# Side-chain replacements in a nanobody against a DUF222 protein

The target is a DUF222 domain-containing protein from Geodermatophilaceae, possibly a single domain of it.

Target sequence: MTTLPADLLPEIDRRITAAHSALGTARTGFTEYPTGEALTECETAEATLNELLELRFALTRGVGGAHSRALARARAA

Starting nanobody, numbered sequentially rather than by an antibody scheme: QVQLQESGGGLVQAGGSLRLSCKASGIISDDDLATWYRQAPGKERELVALIGPGDLTATVDSVKGRFTISRDNVQNTVYLEMNNLKPEDTAVYYCNAIFDATARSYWGQGTQVTVSS

Structure prediction before any mutation:
Amino acid sequence: MTTLPADLLPEIDRRITAAHSALGTARTGFTEYPTGEALTECETAEATLNELLELRFALTRGVGGAHSRALARARAA
Amino acid sequence: QVQLQESGGGLVQAGGSLRLSCKASGIISDDDLATWYRQAPGKERELVALIGPGDLTATVDSVKGRFTISRDNVQNTVYLEMNNLKPEDTAVYYCNAIFDATARSYWGQGTQVTVSS
């Protein structure tokens, strides 16, 4: 069972919103100039977003735990 | 880019203590998120502890009161103090940091903790 102080969850959500925006920017950049560097930027931004989502699910697992295990399975395998 | 290196793992008897360190090759700031995860053989990786802005921390219930996360931004190091260790704490412990300024995430390679009964 995972517990989280209430003031950490809004900070994580702020970072998820920022990471989602950064991914959108990276994808636009790749569409304009499809270079290897631009692709790497997209992959990096996507990985960060997914890790933040995994963290959020882990921290709220006591409410809806099955989702956290699905994300961890995808990461580990 | 930034590299994270865990250290401080090892073999310890139940009831013992260890301090894990996660040293970063870049600067860690108060705005960054740092996390310890662990993974036992045949099990899913699980969150252990998180430290975030303002040194706010969270720990999972199974280790609450026994483990404490902290960081030293002068040494660019995140710590996990583990006390009253139990055999069920046996796992590879991984450090993760998500840097606020770059929105980038980095992982260490892990350090083994083995608690004998």

Every structure and outcome here comes from computer prediction, not from an experiment.

## A58L

With A58L in the binder's CDR2, predicted affinity falls relative to the starting design. Ala58 only grazes the target's Thr3, Pro5 and Leu8. Leucine could in principle reach further into this partly hydrophobic patch, but the mutant has no reliable binding pose, so contacts cannot explain the drop. The starting sequence remains the working design.

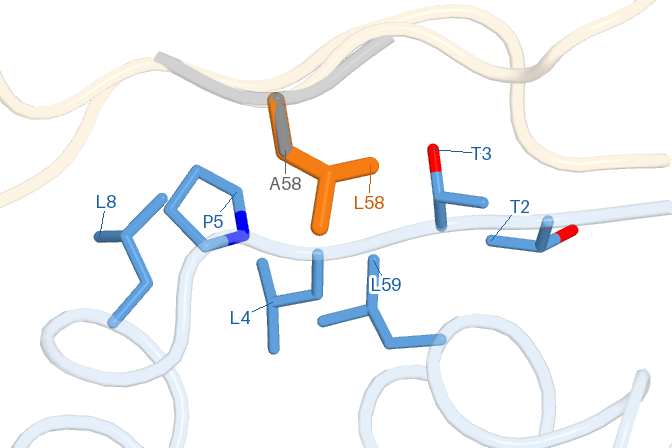
A58L overlaid on the earlier pose near target Thr3, Pro5 and Leu8, with the old side chain gray, the new one orange and target residues blue. The close-ups each come from a single predicted structure, whose polar contacts are dashed; the description keeps to bonds found in a majority of the models.

## A34L, G52L, A58L and D100E

The modelled grip of the mutant combining A34L, G52L, A58L and D100E tightens. In CDR2, Gly52 hardly reaches target Leu8, whereas leucine there lies against the target's Leu8, Glu11, Ile12 and Arg15. Binder Leu58 now settles among the target's Met1, Leu4, Leu8 and Leu59. In CDR3, Glu100 keeps the aspartate's salt bridge to target Arg14 but gives up Arg15, and CDR1 position 34 makes no consistent contact either way.

Added hydrophobic burial is a plausible cause, though A58L hurts on its own and no single replacement can take the credit. All four enter the working design.

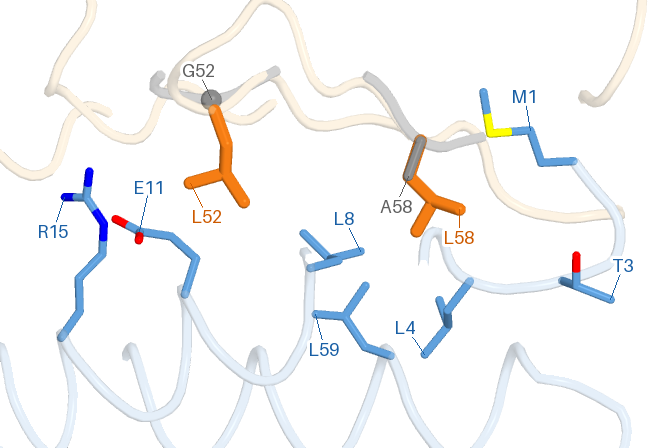
A58L and G52L with target Met1, Leu4, Leu8, Glu11, Arg15 and Leu59.

## L52H and S105N

The grip of the L52H and S105N mutant is predicted to be far looser than before, and neither replacement is kept. Binder Leu52 covers the target helix from Leu8 to Arg15, while Ser105 in CDR3 hydrogen-bonds to target Glu51. The mutant has no dependable pose. Polar histidine may suit leucine's site poorly, but the two effects cannot be separated.

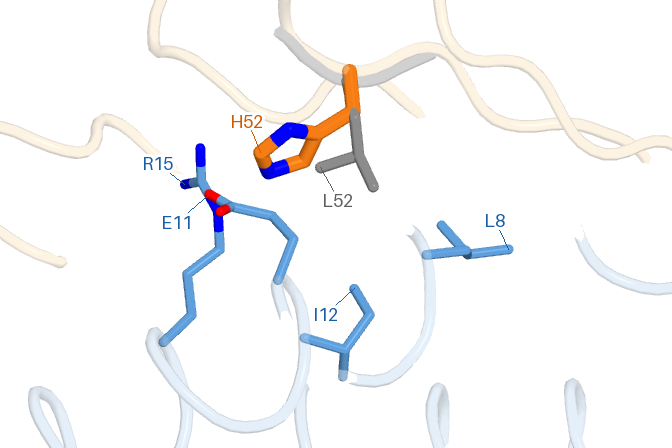
L52H overlaid on the earlier pose beside target Leu8, Glu11, Ile12 and Arg15.

## D31Y, L52Y, P53W and L56I

Putting D31Y, L52Y, P53W and L56I on the binder sharply lowers predicted affinity. In the working design, the binder's Asp31 backbone bonds to target Arg15, its Leu52 and Pro53 face the same helix, and its Leu56 rests on the target's Pro5, Asp7 and Leu8. Three new aromatic rings may crowd this surface, but without a trustworthy pose that is a guess. The set is dropped.

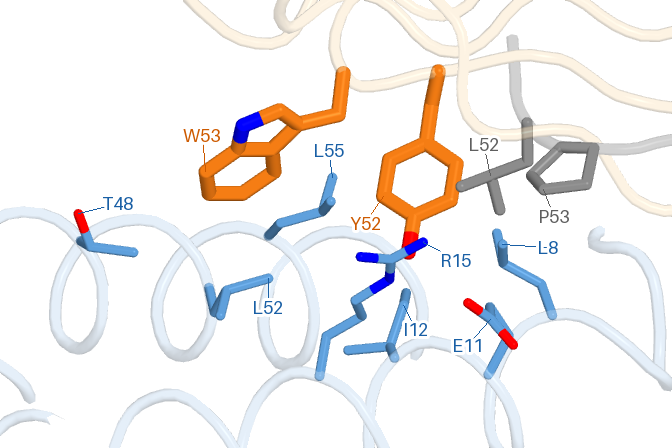
L52Y and P53W with target Leu8, Glu11, Ile12 and Arg15.

## D32S, L56M, L58F and N96D

With D32S, L56M, L58F and N96D, the computed grip loosens greatly, so the working design stands. Binder Leu56 and Leu58 normally cover the target's N-terminal region, while Asp32 and Asn96 skim target Arg15 and Glu51, respectively. Aspartate at 96 could repel that glutamate, although no convincing pose emerges to test the idea.

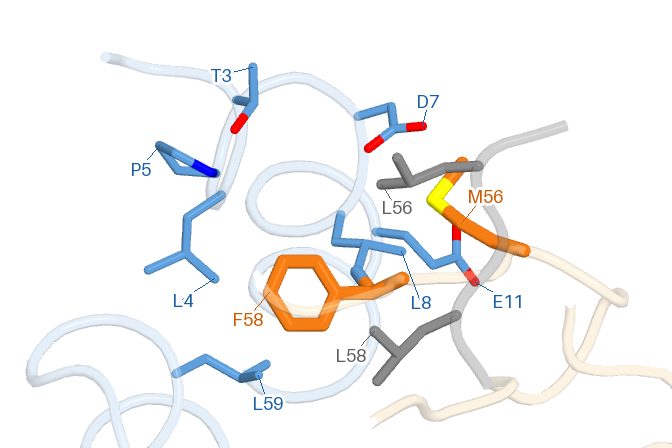
L58F and L56M near target Leu4, Pro5, Asp7, Leu8 and Leu59.

## L56I and F99L

The L56I and F99L mutant's expected grip is tighter than before, and both replacements carry forward. Ile56 in CDR2 retains the target's Pro5 and Asp7 but loses Leu8. Leu99 in CDR3 brushes target Arg15, where phenylalanine had no lasting contact, and framework Asp61 gains a hydrogen bond to target Thr2. These modest shifts do not clearly account for the gain.

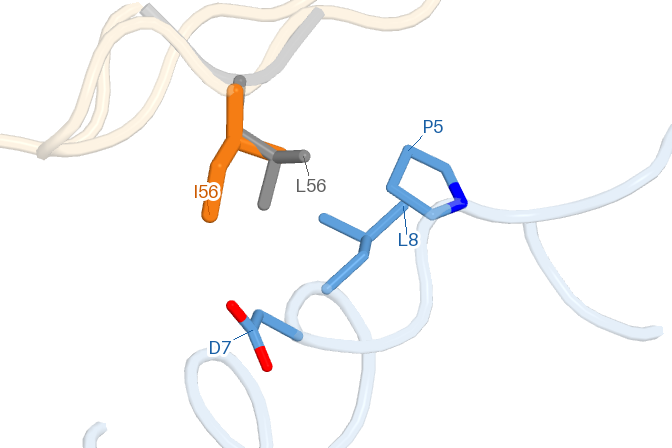
L56I beside target Pro5, Asp7 and Leu8.

## D32W, L58F, I98L and S105R

Predicted affinity drops steeply with D32W, L58F, I98L and S105R. Several local contacts look attractive: binder Phe58 adds target Leu59, Leu98 adds target Thr48, and Arg105 forms a salt bridge with target Glu51. Trp32, like the aspartate before it, only grazes target Arg15.

However, position 105 loses its backbone hydrogen bond to target Thr48, and binder Asp61 loses its bond to target Thr2. The extra bulk may disturb the fit more than the new contacts help. None of these replacements is kept.

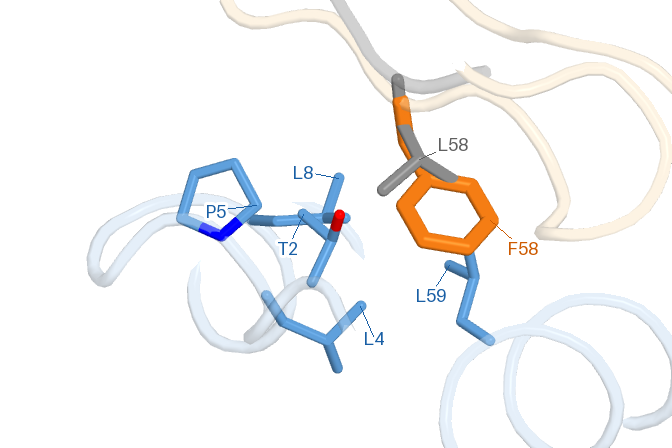
L58F with target Leu4, Leu8 and Leu59.

## E100I

The E100I mutant's modelled grip on the target tightens, and it becomes the working design. Binder Glu100 makes a salt bridge with target Arg14 and leans on Arg15; isoleucine keeps only the Arg15 contact. Meanwhile, binder Leu52 shifts from target Leu8 toward Ile12 and Arg15, Ile56 picks up target Leu8, and Leu33 leaves target Arg15.

This lone replacement shows that the salt bridge is dispensable in the model. Arginine has a hydrocarbon stalk beneath its charged tip, and covering that stalk may be worth more than pairing charges near solvent.

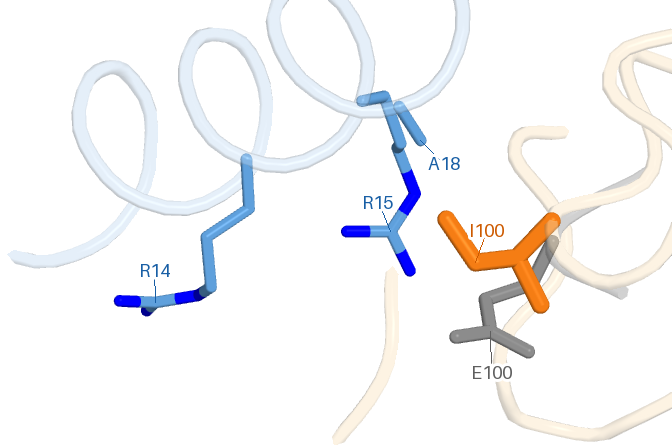
E100I next to target Arg14, Arg15 and Ala18.

## A103V

The A103V mutant's predicted grip is no tighter or looser than before. Ala103 in CDR3 touches target Ala19 and makes a backbone hydrogen bond to target Thr48. Valine keeps both and reaches target Ala18, while framework Arg45 gains a salt bridge to target Glu54. There seems to be room for a slightly larger nonpolar group, but no reward for it. Alanine stays.

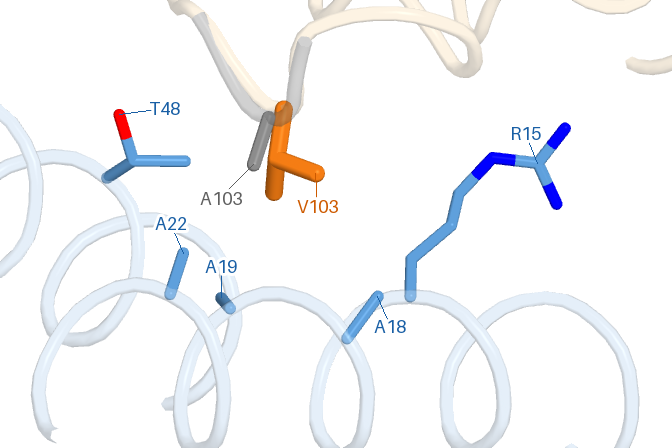
A103V with target Ala18, Ala19 and Thr48.

## N96R and A103S

With N96R and A103S, computed affinity is much lower than the working design's, and both are discarded. Binder Arg96 turns a glancing contact with target Glu51 into a salt bridge, but framework Trp107 loses its hydrogen bond to that glutamate. Binder Ser103 keeps the backbone bond to target Thr48 while losing contact with Ala19. Either loss could matter, and the new charge pair does not make up the difference.

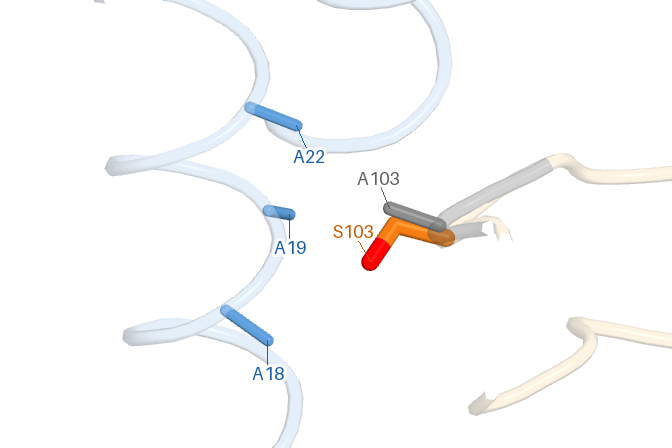
A103S near target Ala18, Ala19 and Ala22.

## L58S and T59S

The predicted grip of the L58S and T59S mutant neither tightens nor loosens. Binder Leu58 sits against the target's Thr2, Leu8 and Leu59, whereas serine only skims this area. Binder position 59 also loses its backbone bond to target Thr2.

New contacts may compensate, since binder Leu33 meets target Arg15 and Leu55, and binder Leu47 meets target Leu59. A large side chain at 58 is apparently optional here. The working design is unchanged.

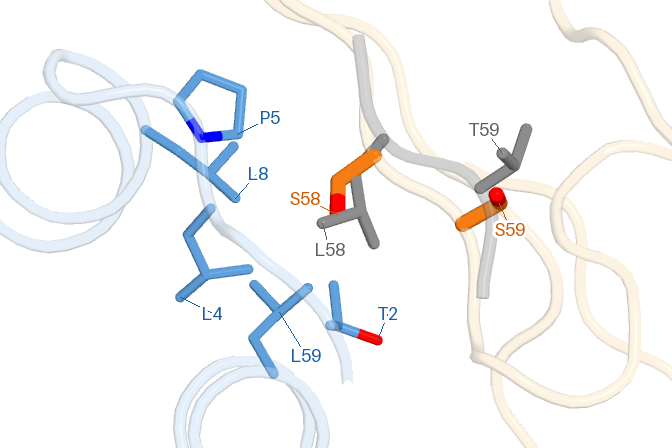
L58S and T59S with target Thr2, Leu4, Leu8 and Leu59.

## D31S, L52G, T59H and I98M

The mutant carrying D31S, L52G, T59H and I98M has a far looser expected grip and is set aside. Glycine at binder position 52 gives up leucine's contacts with the target's Glu11, Ile12 and Arg15, and His59 loses the bond to target Thr2. Binder Ser31 preserves the backbone bond to target Arg15, while Met98 adds one of its own and reaches target Glu51. Emptying position 52 is a likely contributor, though it is not isolated here.

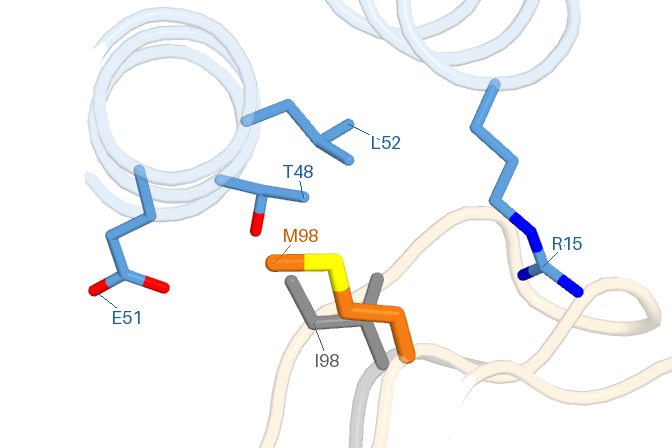
I98M among target Arg15, Thr48, Glu51 and Leu52.

## D31N, L58I, I98M and S105P

Combining D31N, L58I, I98M and S105P greatly reduces predicted affinity, so none is retained. Binder Asn31 keeps its backbone bond to target Arg15, Ile58 trades target Thr2 and Leu59 for Pro5, and Met98 again reaches target Glu51.

Proline at 105 touches Glu51 but cannot donate serine's hydrogen bond. Binder Leu50 also comes away from the target's Leu8 and Leu55, so both polar and hydrophobic losses may be involved.

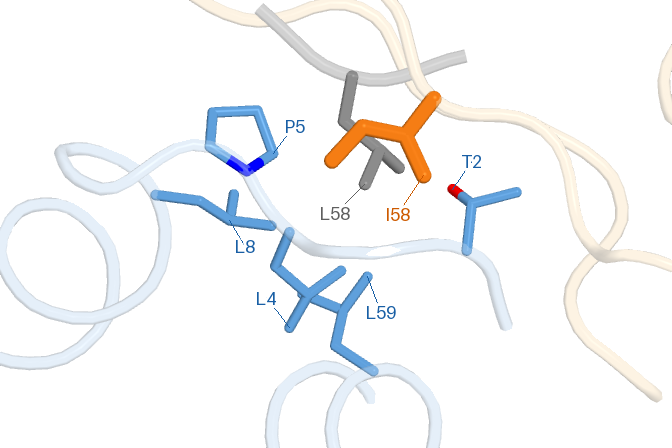
L58I near target Thr2, Pro5, Leu8 and Leu59.

## L52G and A103K

With L52G and A103K, the modelled grip loosens dramatically. The nanobody docks differently, and its Gly52 has no regular partner. Binder Lys103 leaves alanine's site by target Ala19 and Thr48, instead touching the target's Thr2 and Leu59 and bonding to the backbone of its Ala58 and Arg61. Removing a packing side chain while putting a long, charged one into a small site may undo the original arrangement. The pair is not adopted.

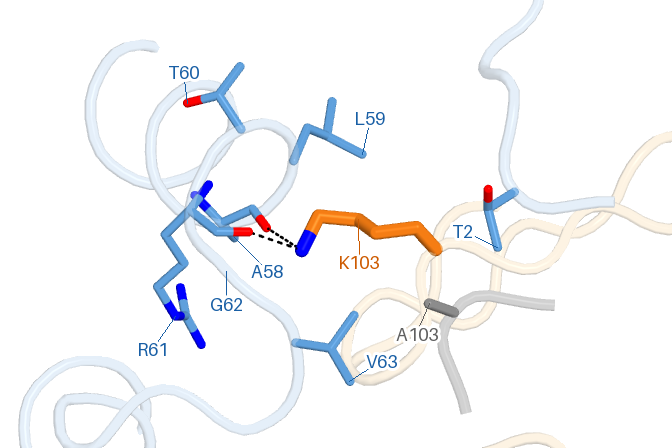
A103K near target Thr2, Ala58, Leu59 and Arg61, with the old binder overlaid on the new pose.

## L50F, T57S, L58R and N96F

The L50F, T57S, L58R and N96F mutant is predicted to hold the target far more loosely than before. Binder Leu50 normally nestles against the target's Leu8, Leu55 and Leu59, with binder Leu58 alongside; Thr57 and Asn96 make only light contact. A ring and a charge could disrupt this leucine cluster, but the pose is too uncertain to say. The working design stays as it is.

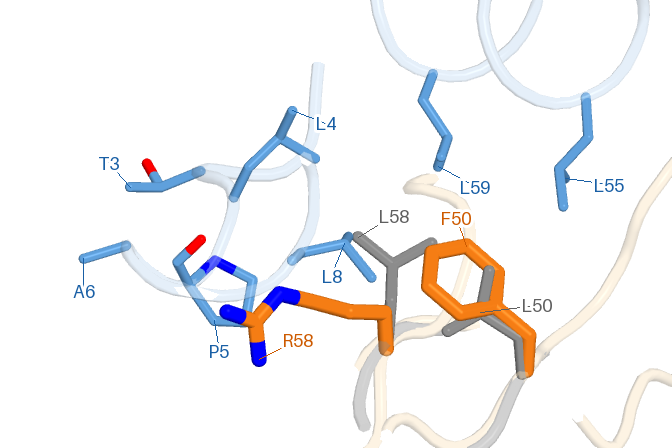
L58R and L50F overlaid on the earlier pose near target Leu8, Leu55 and Leu59.

## L52V

L52V on the binder lowers predicted affinity. Valine keeps target Glu11 and picks up Leu8, but no longer reaches Ile12 or Arg15, and binder Pro53 moves against target Glu11. Both side chains are hydrophobic, so the difference probably lies in leucine's length and shape. That reading also fits the poor showing of the mutants with glycine here. Leucine stays.

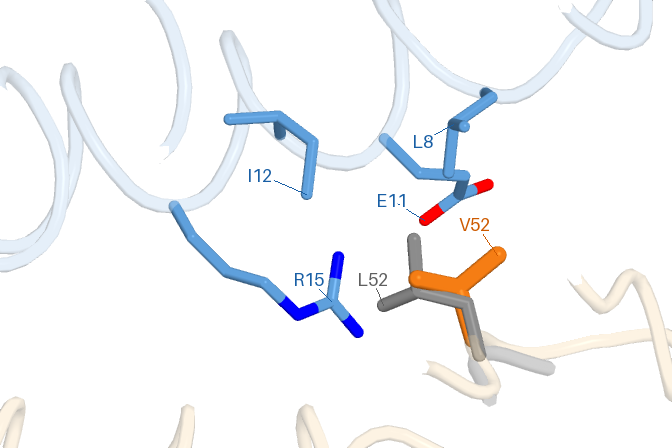
L52V with target Leu8, Glu11, Ile12 and Arg15.

## N96Y

The computed grip of the N96Y mutant loosens sharply, and asparagine is retained. At the base of CDR3, Asn96 scarcely meets target Glu51, while tyrosine presses against it. Binder Ser105 and Trp107 both lose their hydrogen bonds to the glutamate, with Ser105 bonding to target Thr48 instead. As with arginine at 96, a large side chain seems to interfere with its neighbors' hold on Glu51.

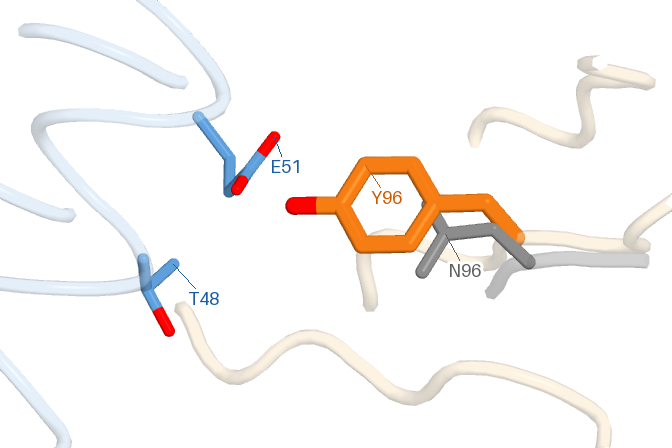
N96Y beside target Thr48 and Glu51.

## I98N and S105N

The I98N and S105N mutant's predicted grip is tighter than before, and both join the working design. Binder Ile98 rests on the target's Leu52; asparagine gives that up and hydrogen-bonds to target Arg15 through both backbone and side chain. Binder Asn105 preserves serine's bond to target Glu51 and adds a backbone bond to Thr48.

Elsewhere, binder Leu52 slides from target Ile12 and Arg15 toward Leu8, while binder Leu33 takes up Arg15. Well-placed amides may outweigh the lost packing, though their individual shares are unknown. S105N also appeared in the much weaker L52H mutant, which points to histidine as the likelier problem there.

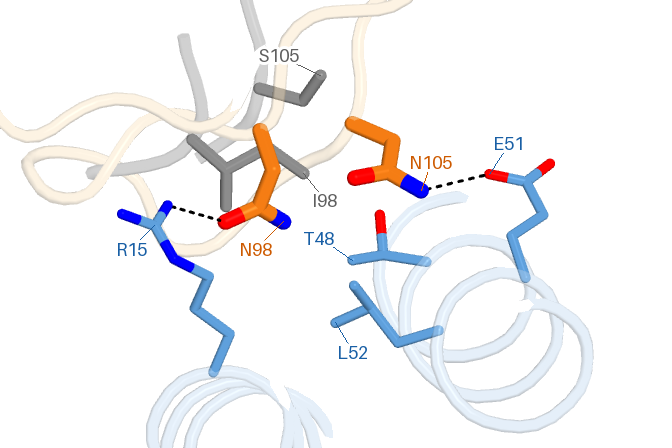
S105N and I98N with target Arg15, Thr48, Glu51 and Leu52.

## T59S and R104L

With T59S and R104L, predicted affinity decreases, and neither is kept. Binder position 59 has no stable contact before or after. In CDR3, leucine retains Arg104's packing against the target's Thr44 and Ala45, but loses the salt bridge to Glu41 and the hydrogen bond to Thr44. Those polar losses are the likely cause, especially since T59S was part of an earlier neutral pair.

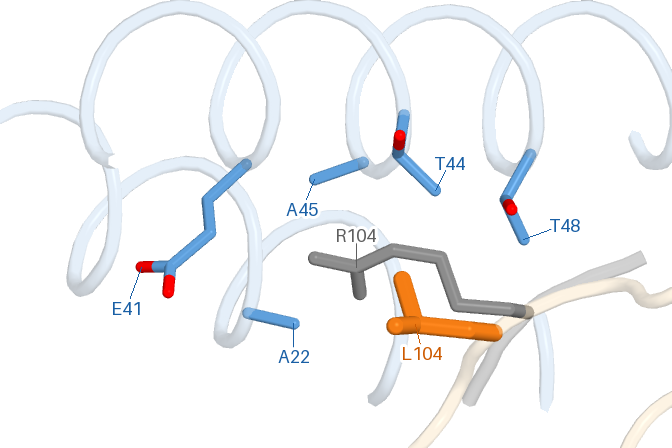
R104L near target Glu41, Thr44 and Ala45.

## What this target wants from a binder

The best design carries A34L, G52L, L56I, A58L, I98N, F99L, D100I and S105N. It has a confidently modelled interface and is predicted to bind far better than the start.

Final sequence: QVQLQESGGGLVQAGGSLRLSCKASGIISDDDLLTWYRQAPGKERELVALILPGDITLTVDSVKGRFTISRDNVQNTVYLEMNNLKPEDTAVYYCNANLIATARNYWGQGTQVTVSS

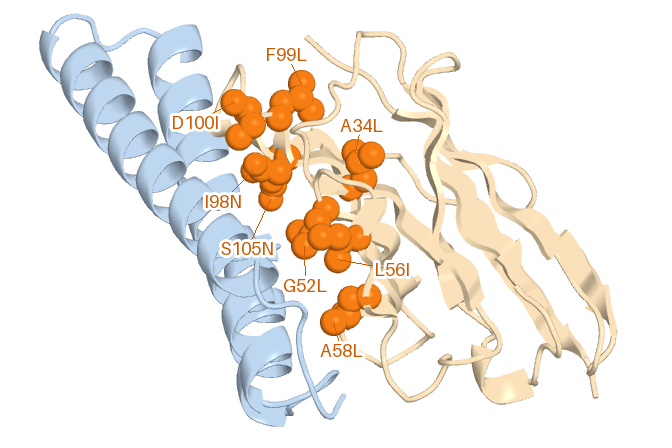
The final complex, with the target pale blue, the binder pale orange and side chains that differ from the start shown as orange spheres.

The predictions favor aliphatic side chains over the target's N-terminal region and neighboring helices. Binder Leu47 and Leu50 cover target Leu55, Leu59 and Leu8, while Ile56 and Leu58 meet target Pro5 and Leu4. Binder position 52 prefers leucine to valine, and position 58 depends on its surroundings.

Around target Arg15, they favor hydrogen bonds from the binder's Asp31 backbone and Asn98, with nonpolar cover from Leu33. At binder position 100, isoleucine is preferred to a salt-bridging glutamate.

The rest of CDR3 does best with a small nonpolar residue at 103, arginine at 104 facing target Glu41, and a compact hydrogen-bond donor at 105, which shares target Glu51 with framework Trp107.

The predictions argue against bulk at binder position 96 and, less directly, against glycine at 52, lysine at 103 and aromatic rings in CDR2. Above all, they discourage adding a contact, even a salt bridge, at the expense of the hydrogen bonds to target Thr48 and Glu51.